# Questions for a Nanobody: Meeting the Helices of a Polyester-Making Enzyme

Our target is polyhydroxyalkanoic acid synthase, from the family of enzymes that build bacterial storage polyesters; the chain shown may be just one domain of it. The binder is a nanobody, a single antibody domain that reaches out with three loops, CDR1 to CDR3. Both chains are numbered sequentially from their first residue.

Target sequence: MSSIDIRHDHSRTPAQARAAIEDAARKLTDRYGIASHWEGDTLRIARAGVDGAINLLPQQVQVTAELGFLLSAMQPMVESEIRRLLAEKLA

Starting binder sequence: EVQLVESGGGLVQAGGSLRLSCAASGSVSSLDTMGWYRQAPGKQRVVVASILNEDLTGYSNSVKGRFTISRDNAKNTVYLQMNSLKPEDTAVYYCWLLNLGNNDYWGQGTQVTVSS

Structures and effects alike are computed, not measured: each effect rests on how a prediction model judges the interface. Nobody here knows whether any design truly binds.

How does the starting design sit? In the model, its loops cover a greasy helical stretch of the target, from F69 to V78, plus the target's Y32 and R47. Binder L31, L52 and L56 meet target Y32, and L56 also reaches target M77 and V78. Binder W96 and W106 rest on target L70, while L98 and N102 cover target A48. Binder D55 forms a salt bridge with target R31. This is our first baseline.

## 1. Positions 32 and 50

Q: Binder D32, in CDR1, only grazes target R47. Binder S50, in CDR2, sits against target M74. So if I introduce D32T and S50E together, does predicted binding go down?

A: Yes, it drops a long way, and the baseline stays put. The model finds no dependable placement for this mutant, so there are no new contacts to read. Perhaps E50 is the trouble, being larger than serine and charged beside a greasy methionine, but the pair can't be separated.

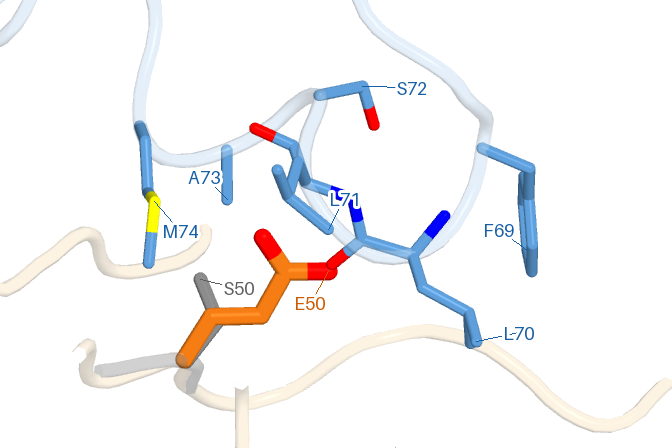
S50E laid onto the earlier design's pose, with the old side chain gray, the new one orange and target residues F69 to M74 blue. Throughout, dashed lines are the polar contacts of just the one model drawn; a bond that most other predictions lack is treated as absent in the text.

## 2. Position 104

Q: Binder D104, in CDR3, lies at the edge of target L70 with little real contact. Would you expect D104L to loosen this binder's predicted hold on the target?

A: No, the model has it tightening, and L104 joins the baseline. The new leucine rests squarely on target L70, although S50 loses its steady contact with target M74. The likely reason is simple: a greasy side chain suits a leucine neighbor better than a charged one does.

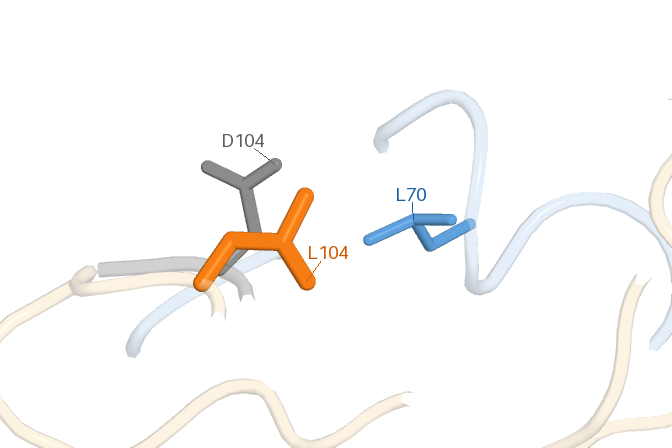
D104L beside target L70.

## 3. Position 33

Q: Binder T33, in CDR1, hydrogen-bonds to target R47 and also lies against target L71. Is predicted binding impaired by T33I?

A: No, it's preserved, about level with the baseline, which remains unchanged. I33 still covers target L71 and now lies against R47, but the hydrogen bond is gone. Perhaps the added greasy contact roughly pays for the lost polar one.

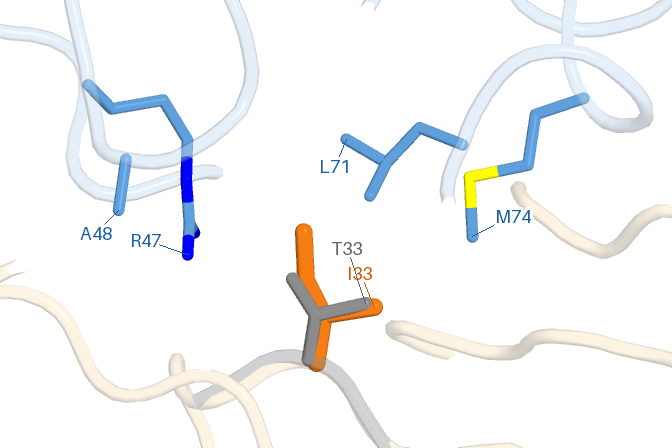
T33I near target R47, A48, L71 and M74.

## 4. Positions 50, 52 and 57

Q: All three residues are in CDR2. Binder S50 lightly meets target L70 and M74, L52 covers target Y32 and M74, and T57 skims target A73, M74 and M77. If I introduce S50R, L52H and T57I, does predicted binding go down?

A: Yes, steeply, so none of the three is kept. The predicted complex loses its definition, and no new contacts can be trusted. L52H may contribute by putting a more polar side chain where leucine met greasy neighbors, but the trio hides each substitution's share.

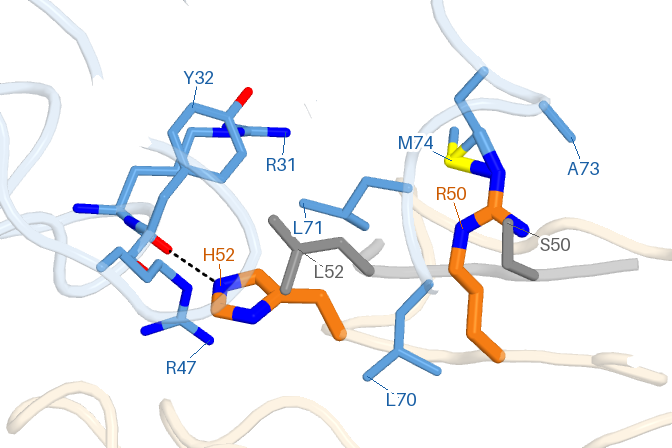
S50R and L52H near target R31, Y32, R47, L70, L71, A73 and M74.

## 5. Positions 50, 52 and 59

Q: S50 and L52 are as before, the first touching target L70 and M74 lightly, the second covering target Y32 and M74. Y59, also in CDR2, skims target A73. Would you expect S50M, L52Q and Y59W to loosen the predicted hold?

A: Yes, it loosens severely, and the baseline stands. Again the model can't settle on a pose. Here position 50 receives a greasy residue, so charge can't be the whole story there. Added bulk at 50 is one suspect and the polar Q52 another; this mutant can't choose between them.

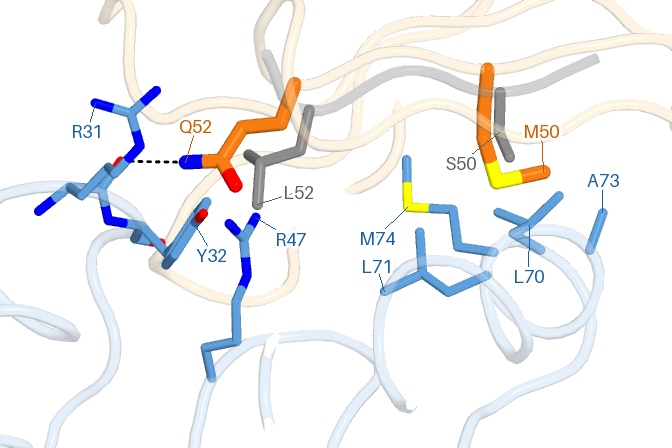
S50M and L52Q near target R31, Y32, R47, L70, L71, A73 and M74.

## 6. Positions 30, 33 and 56

Q: Binder S30 has no steady partner. T33 bonds to target R47 and covers L71, while L56, in CDR2, lies on target Y32 and M77. Is predicted binding impaired by S30R, T33I and L56F?

A: Not at all; it's enhanced, and all three substitutions enter the baseline. F56 spreads over target Y32, M74, M77, V78 and E81. I33 covers target R47 and L71, R30 just reaches target D30, and S50 regains M74, while the salt bridge from D55 to target R31 disappears. The broad aromatic ring of F56 is a plausible contributor, though the three arrive together.

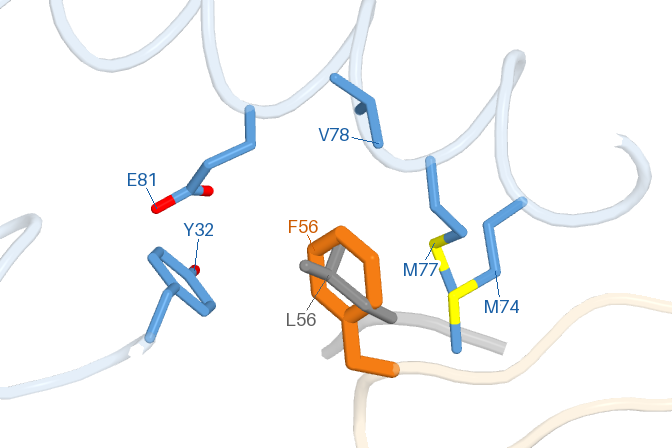
L56F among target Y32, M74, M77, V78 and E81.

## 7. Positions 34, 53 and 102

Q: Binder M34 and N53 touch nothing steadily on the target. N102, in CDR3, rests on target A48. If I introduce M34L, N53L and N102S, does predicted binding go down?

A: No, it holds steady, roughly equal to the baseline, and the three are not adopted. L53 now meets target Y32, L34 still touches nothing, and S102 merely skims A48, as its shorter side chain might suggest. Gains and losses may be cancelling, but the combination can't show that.

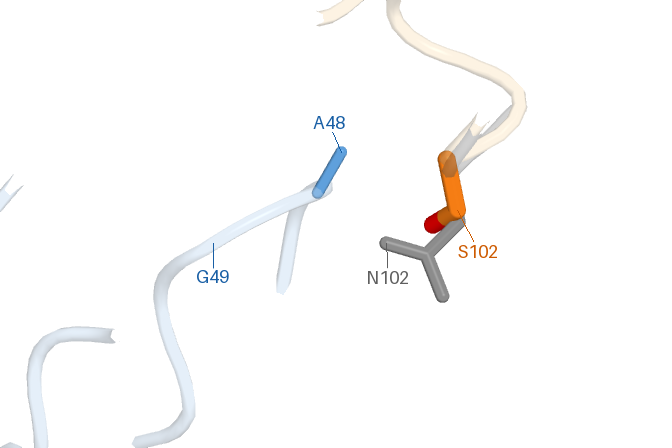
N102S near target A48 and G49.

## 8. Positions 28 and 53

Q: Binder V28, in CDR1, and N53, in CDR2, both lack a steady target contact. Would you expect V28I with N53L to loosen the predicted hold?

A: Yes, it loosens, and the baseline is kept. I28 remains without a partner, while L53 lands on target R31 and Y32. New contact accompanies a poorer prediction, and the contacts themselves don't say why.

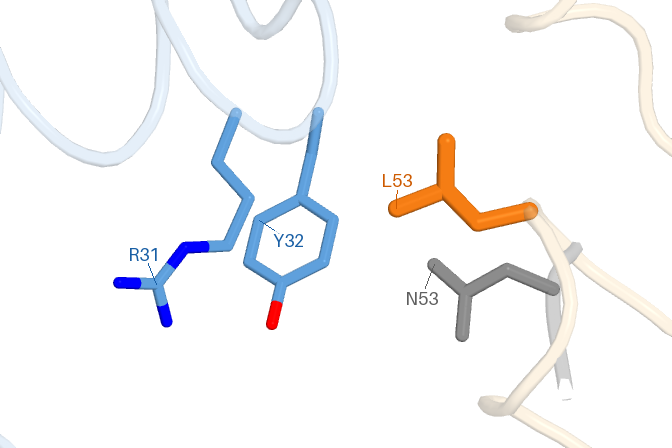
N53L, from the mutant that also carries V28I, near target R31 and Y32.

## 9. Position 53 alone

Q: Now take N53 by itself, still without a steady partner in the baseline. Is predicted binding impaired by N53L?

A: Yes, impaired, so N53 stays. L53 again meets target R31 and Y32, and the salt bridge between binder D55 and target R31 even returns. Nothing in these contacts explains the decline. Still, this substitution is enough to cause one without V28I.

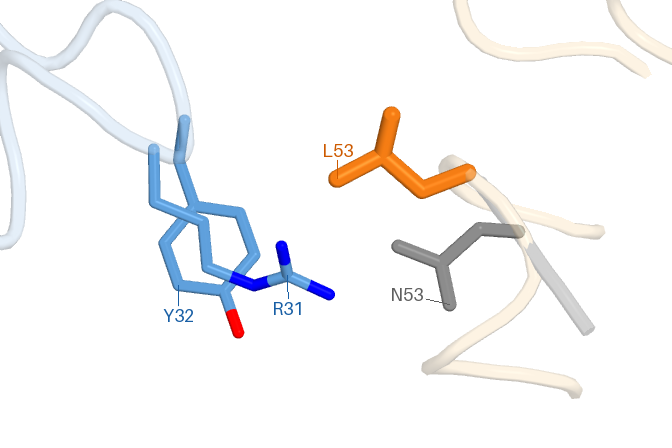
N53L as a single substitution, near target R31 and Y32.

## 10. Position 50 alone

Q: In the baseline, S50 rests on target M74, with greasy residues all around. If I introduce S50L, does predicted binding go down?

A: Yes, it falls a long way, and serine remains. L50 touches more than S50 did, covering target L71, A73 and M74. Greasy meets greasy, yet the prediction is much poorer. The likely lesson is size: the space here seems to suit a small side chain.

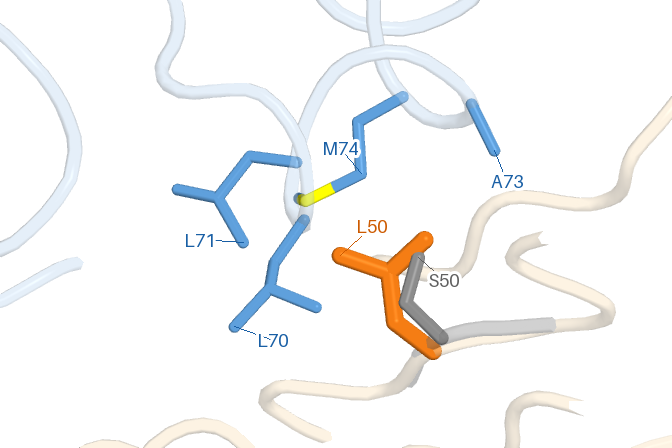
S50L near target L70, L71, A73 and M74.

## 11. Positions 28 and 34

Q: Neither V28 nor M34, both in CDR1, has a steady contact with the target. Would you expect V28I and M34L to loosen the predicted hold?

A: No, it tightens, and both substitutions join the baseline. I28 and L34 still touch nothing on the target. The one gain lies elsewhere, where binder L100, in CDR3, now rests on target R47. An indirect effect is possible, but the contacts don't establish one, nor do they divide the credit.

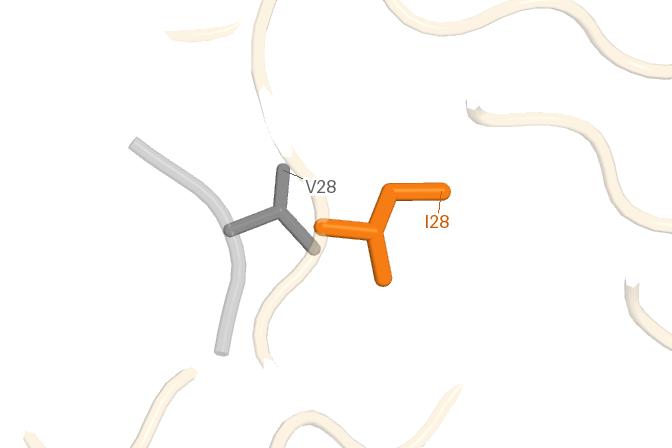
V28I, with no target residue close enough to be drawn.

## 12. Positions 31, 56 and 101

Q: Binder L31 covers target Y32, and its backbone hydrogen-bonds to target R47. F56 spans target Y32, M74, M77, V78 and E81, while G101 touches nothing steadily. Is predicted binding impaired by L31G, F56L and G101D?

A: Yes, badly impaired, and the baseline is untouched. G31 keeps the backbone bond but loses Y32. L56 gives up V78 and E81, and D101 finds no partner. The D55 salt bridge to target R31 reappears without rescuing the mutant. Lost greasy and aromatic cover is a reasonable suspect, shared between positions 31 and 56.

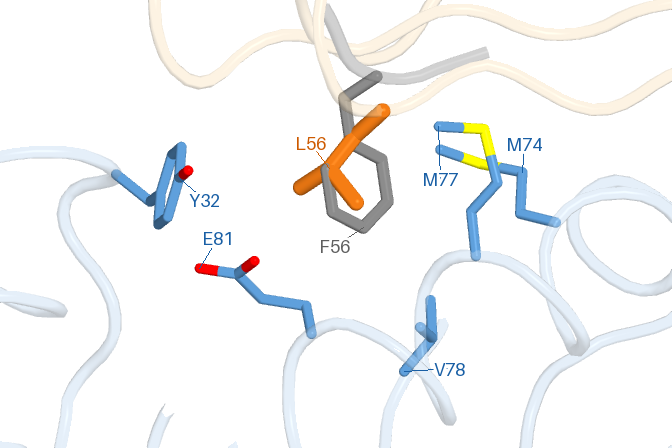
F56L near target Y32, M74, M77, V78 and E81.

## 13. Position 51

Q: Binder I51, in CDR2, only skims target M74. If I introduce I51W, does predicted binding go down?

A: Yes, it drops, so I51 stays. W51 still only skims M74. Around it, the S50 side chain gains a hydrogen bond to the backbone of target L70, but W96 loses target L71 and L100 loses target R47. Tryptophan's bulk may be disturbing its neighbors.

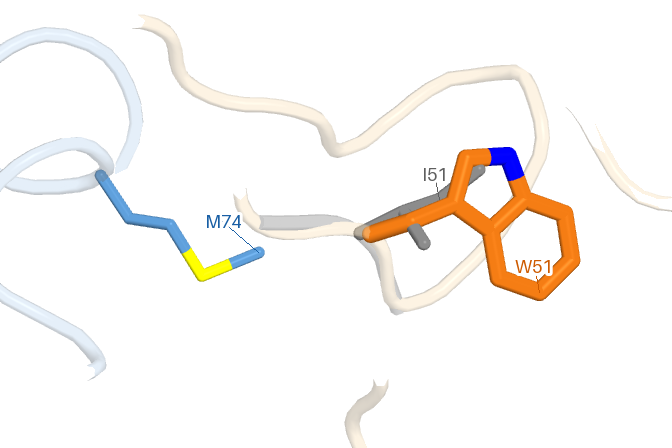
I51W near target M74.

## 14. Positions 98 and 100

Q: Both residues are in CDR3. Binder L98 covers target A48, and L100 rests on target G33 and R47. Would you expect L98F with L100H to loosen the predicted hold?

A: Yes, it loosens, and both leucines remain. F98 reaches target A48, G49, L70 and L71, and its backbone bonds to target R47. Elsewhere, L31 meets target R31, I33 meets M74 and Y37 meets L70. Yet H100 now only skims G33 and R47. Histidine's greater polarity may weaken that spot, but the pairing leaves this open.

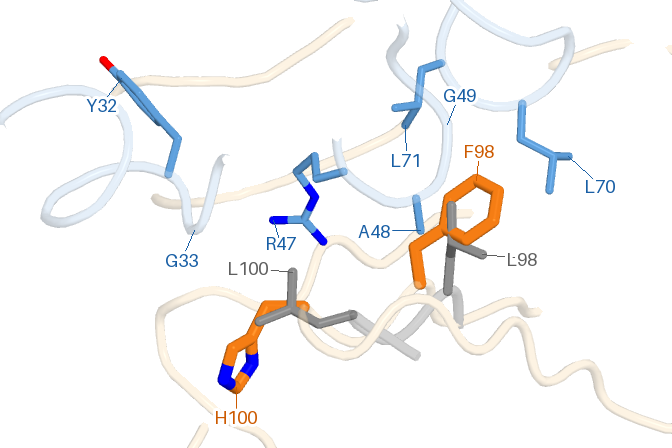
L98F and L100H near target Y32, G33, R47, A48, G49, L70 and L71.

## 15. Positions 31, 96 and 100

Q: Binder L31 covers target Y32 and bonds through its backbone to R47. W96 lies on target L70 and L71, and L100 on target G33 and R47. Is predicted binding impaired by L31V, W96Y and L100F?

A: Yes, heavily impaired, and nothing is carried forward. V31 keeps its bond and touches Y32 and G33. The Y96 side chain bonds to the backbone of target L70 but loses L71, while F100 only skims G33, R47 and A48. S50 also bonds to the L70 backbone, and L98 gains R47 through its backbone and L71 through packing. Tyrosine's smaller ring may cover the leucines less well, though three changes share the blame.

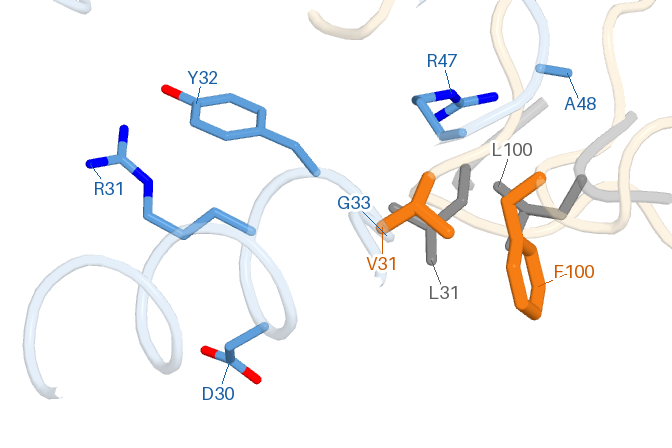
L31V and L100F near target D30, R31, Y32, G33, R47 and A48.

## 16. Position 58

Q: Binder G58, in CDR2, passes close to target A73 and M74 with only light contact. If I introduce G58D, does predicted binding go down?

A: Yes, it drops sharply, and glycine stays. D58 lies against target A73, M74 and M77, while W96 loses target L71. Glycine has no side chain, so aspartate brings both bulk and charge to a tight, greasy spot; either could be the cause.

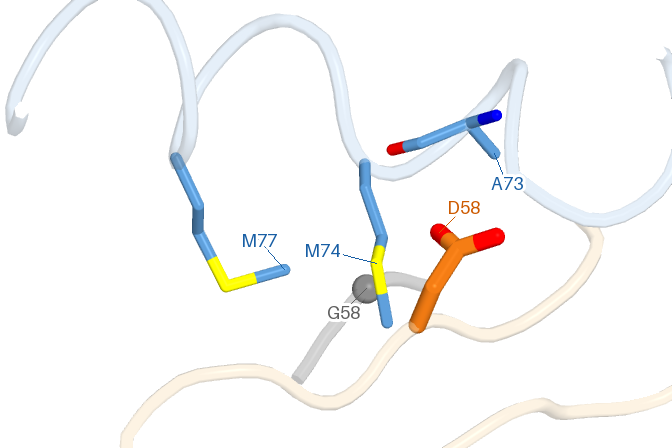
G58D near target A73, M74 and M77.

## 17. Position 59

Q: Binder Y59 skims target A73. Would you expect Y59W, alone this time, to loosen the predicted hold?

A: Yes, it loosens, and tyrosine is retained. W59 skims A73 just as Y59 did, so the contacts offer no explanation. The larger ring might fit less comfortably, but that is only a guess.

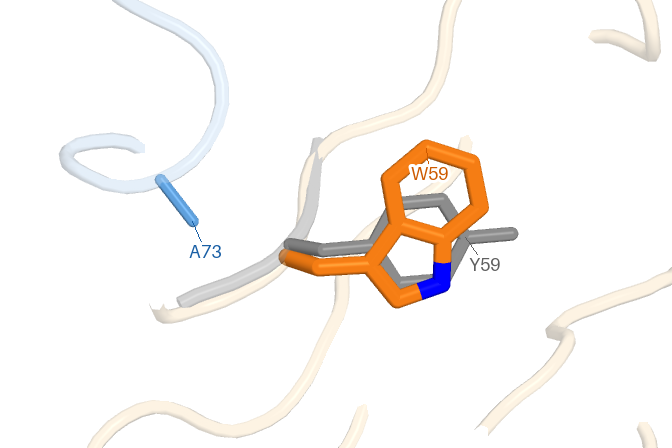
Y59W near target A73.

## 18. Position 58 again

Q: G58 still only brushes target A73 and M74. This time the newcomer is greasy rather than charged. Is predicted binding impaired by G58F?

A: Yes, severely, and the baseline keeps its glycine. F58 covers A73 and M74, but V47 loses target F69 and L70, Y37 takes up both, and W96 loses L71. Since aspartate and phenylalanine both fare badly here, bulk is the likelier common problem.

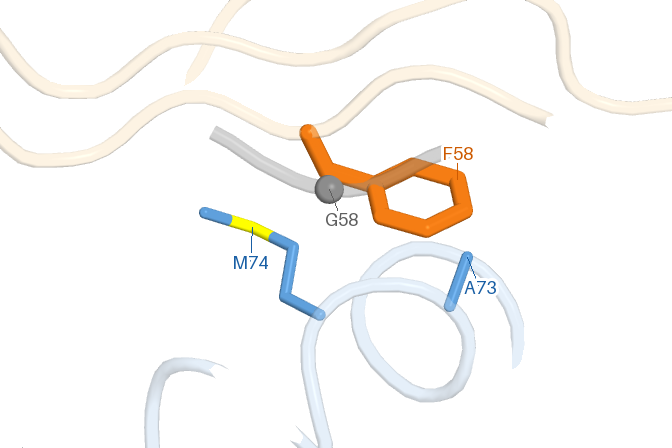
G58F near target A73 and M74.

## The final design

The best design is the mutant carrying D104L, S30R, T33I, L56F, V28I and M34L. Its predicted binding is far better than that of the starting design.

Final binder sequence: EVQLVESGGGLVQAGGSLRLSCAASGSISRLDILGWYRQAPGKQRVVVASILNEDFTGYSNSVKGRFTISRDNAKNTVYLQMNSLKPEDTAVYYCWLLNLGNNLYWGQGTQVTVSS

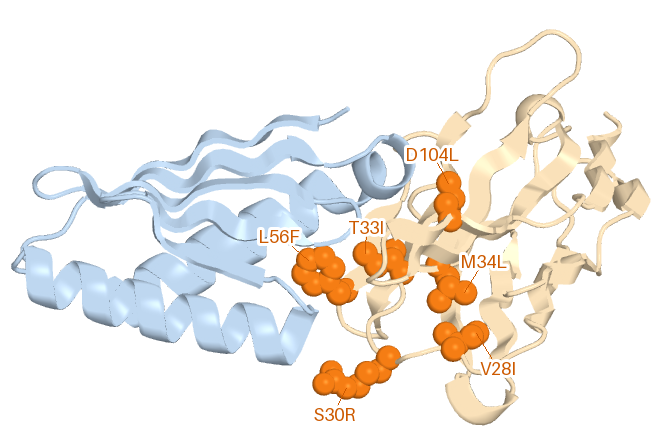
The whole final complex, with the target pale blue, the binder pale orange and the side chains that differ from the start shown as orange spheres.

## What this target wants from a binder

The predictions favor greasy side chains over the target's helical surface, provided they fit. Leucine at 104, against target L70, is the clearest gain, because it was tested alone. Phenylalanine at 56 makes the broadest contact, spanning Y32 to E81 of the target, but its benefit was only seen in company.

Keep position 50 small: every larger residue tried there fares much worse, and leucine does so alone. Keep glycine at 58, where both a charged and a greasy replacement fail in the model. Tryptophan is also disfavored at 51 and 59.

Leucine at 31, 52, 98 and 100 and tryptophan at 96 look worth keeping for their cover of target Y32, R47, A48, L70 and L71, though their replacements were only tested in combinations. Position 33 accepts threonine or isoleucine about equally. Asparagine at 53 is safer than leucine, and isoleucine at 28 with leucine at 34 helps as a pair, for reasons the contacts don't reveal.

Finally, don't chase contacts for their own sake. S50L and G58D both touch more of the target and are predicted to bind much less well, and the D55 salt bridge to target R31 returns in mutants that do worse. On this surface, fit appears to matter more than reach.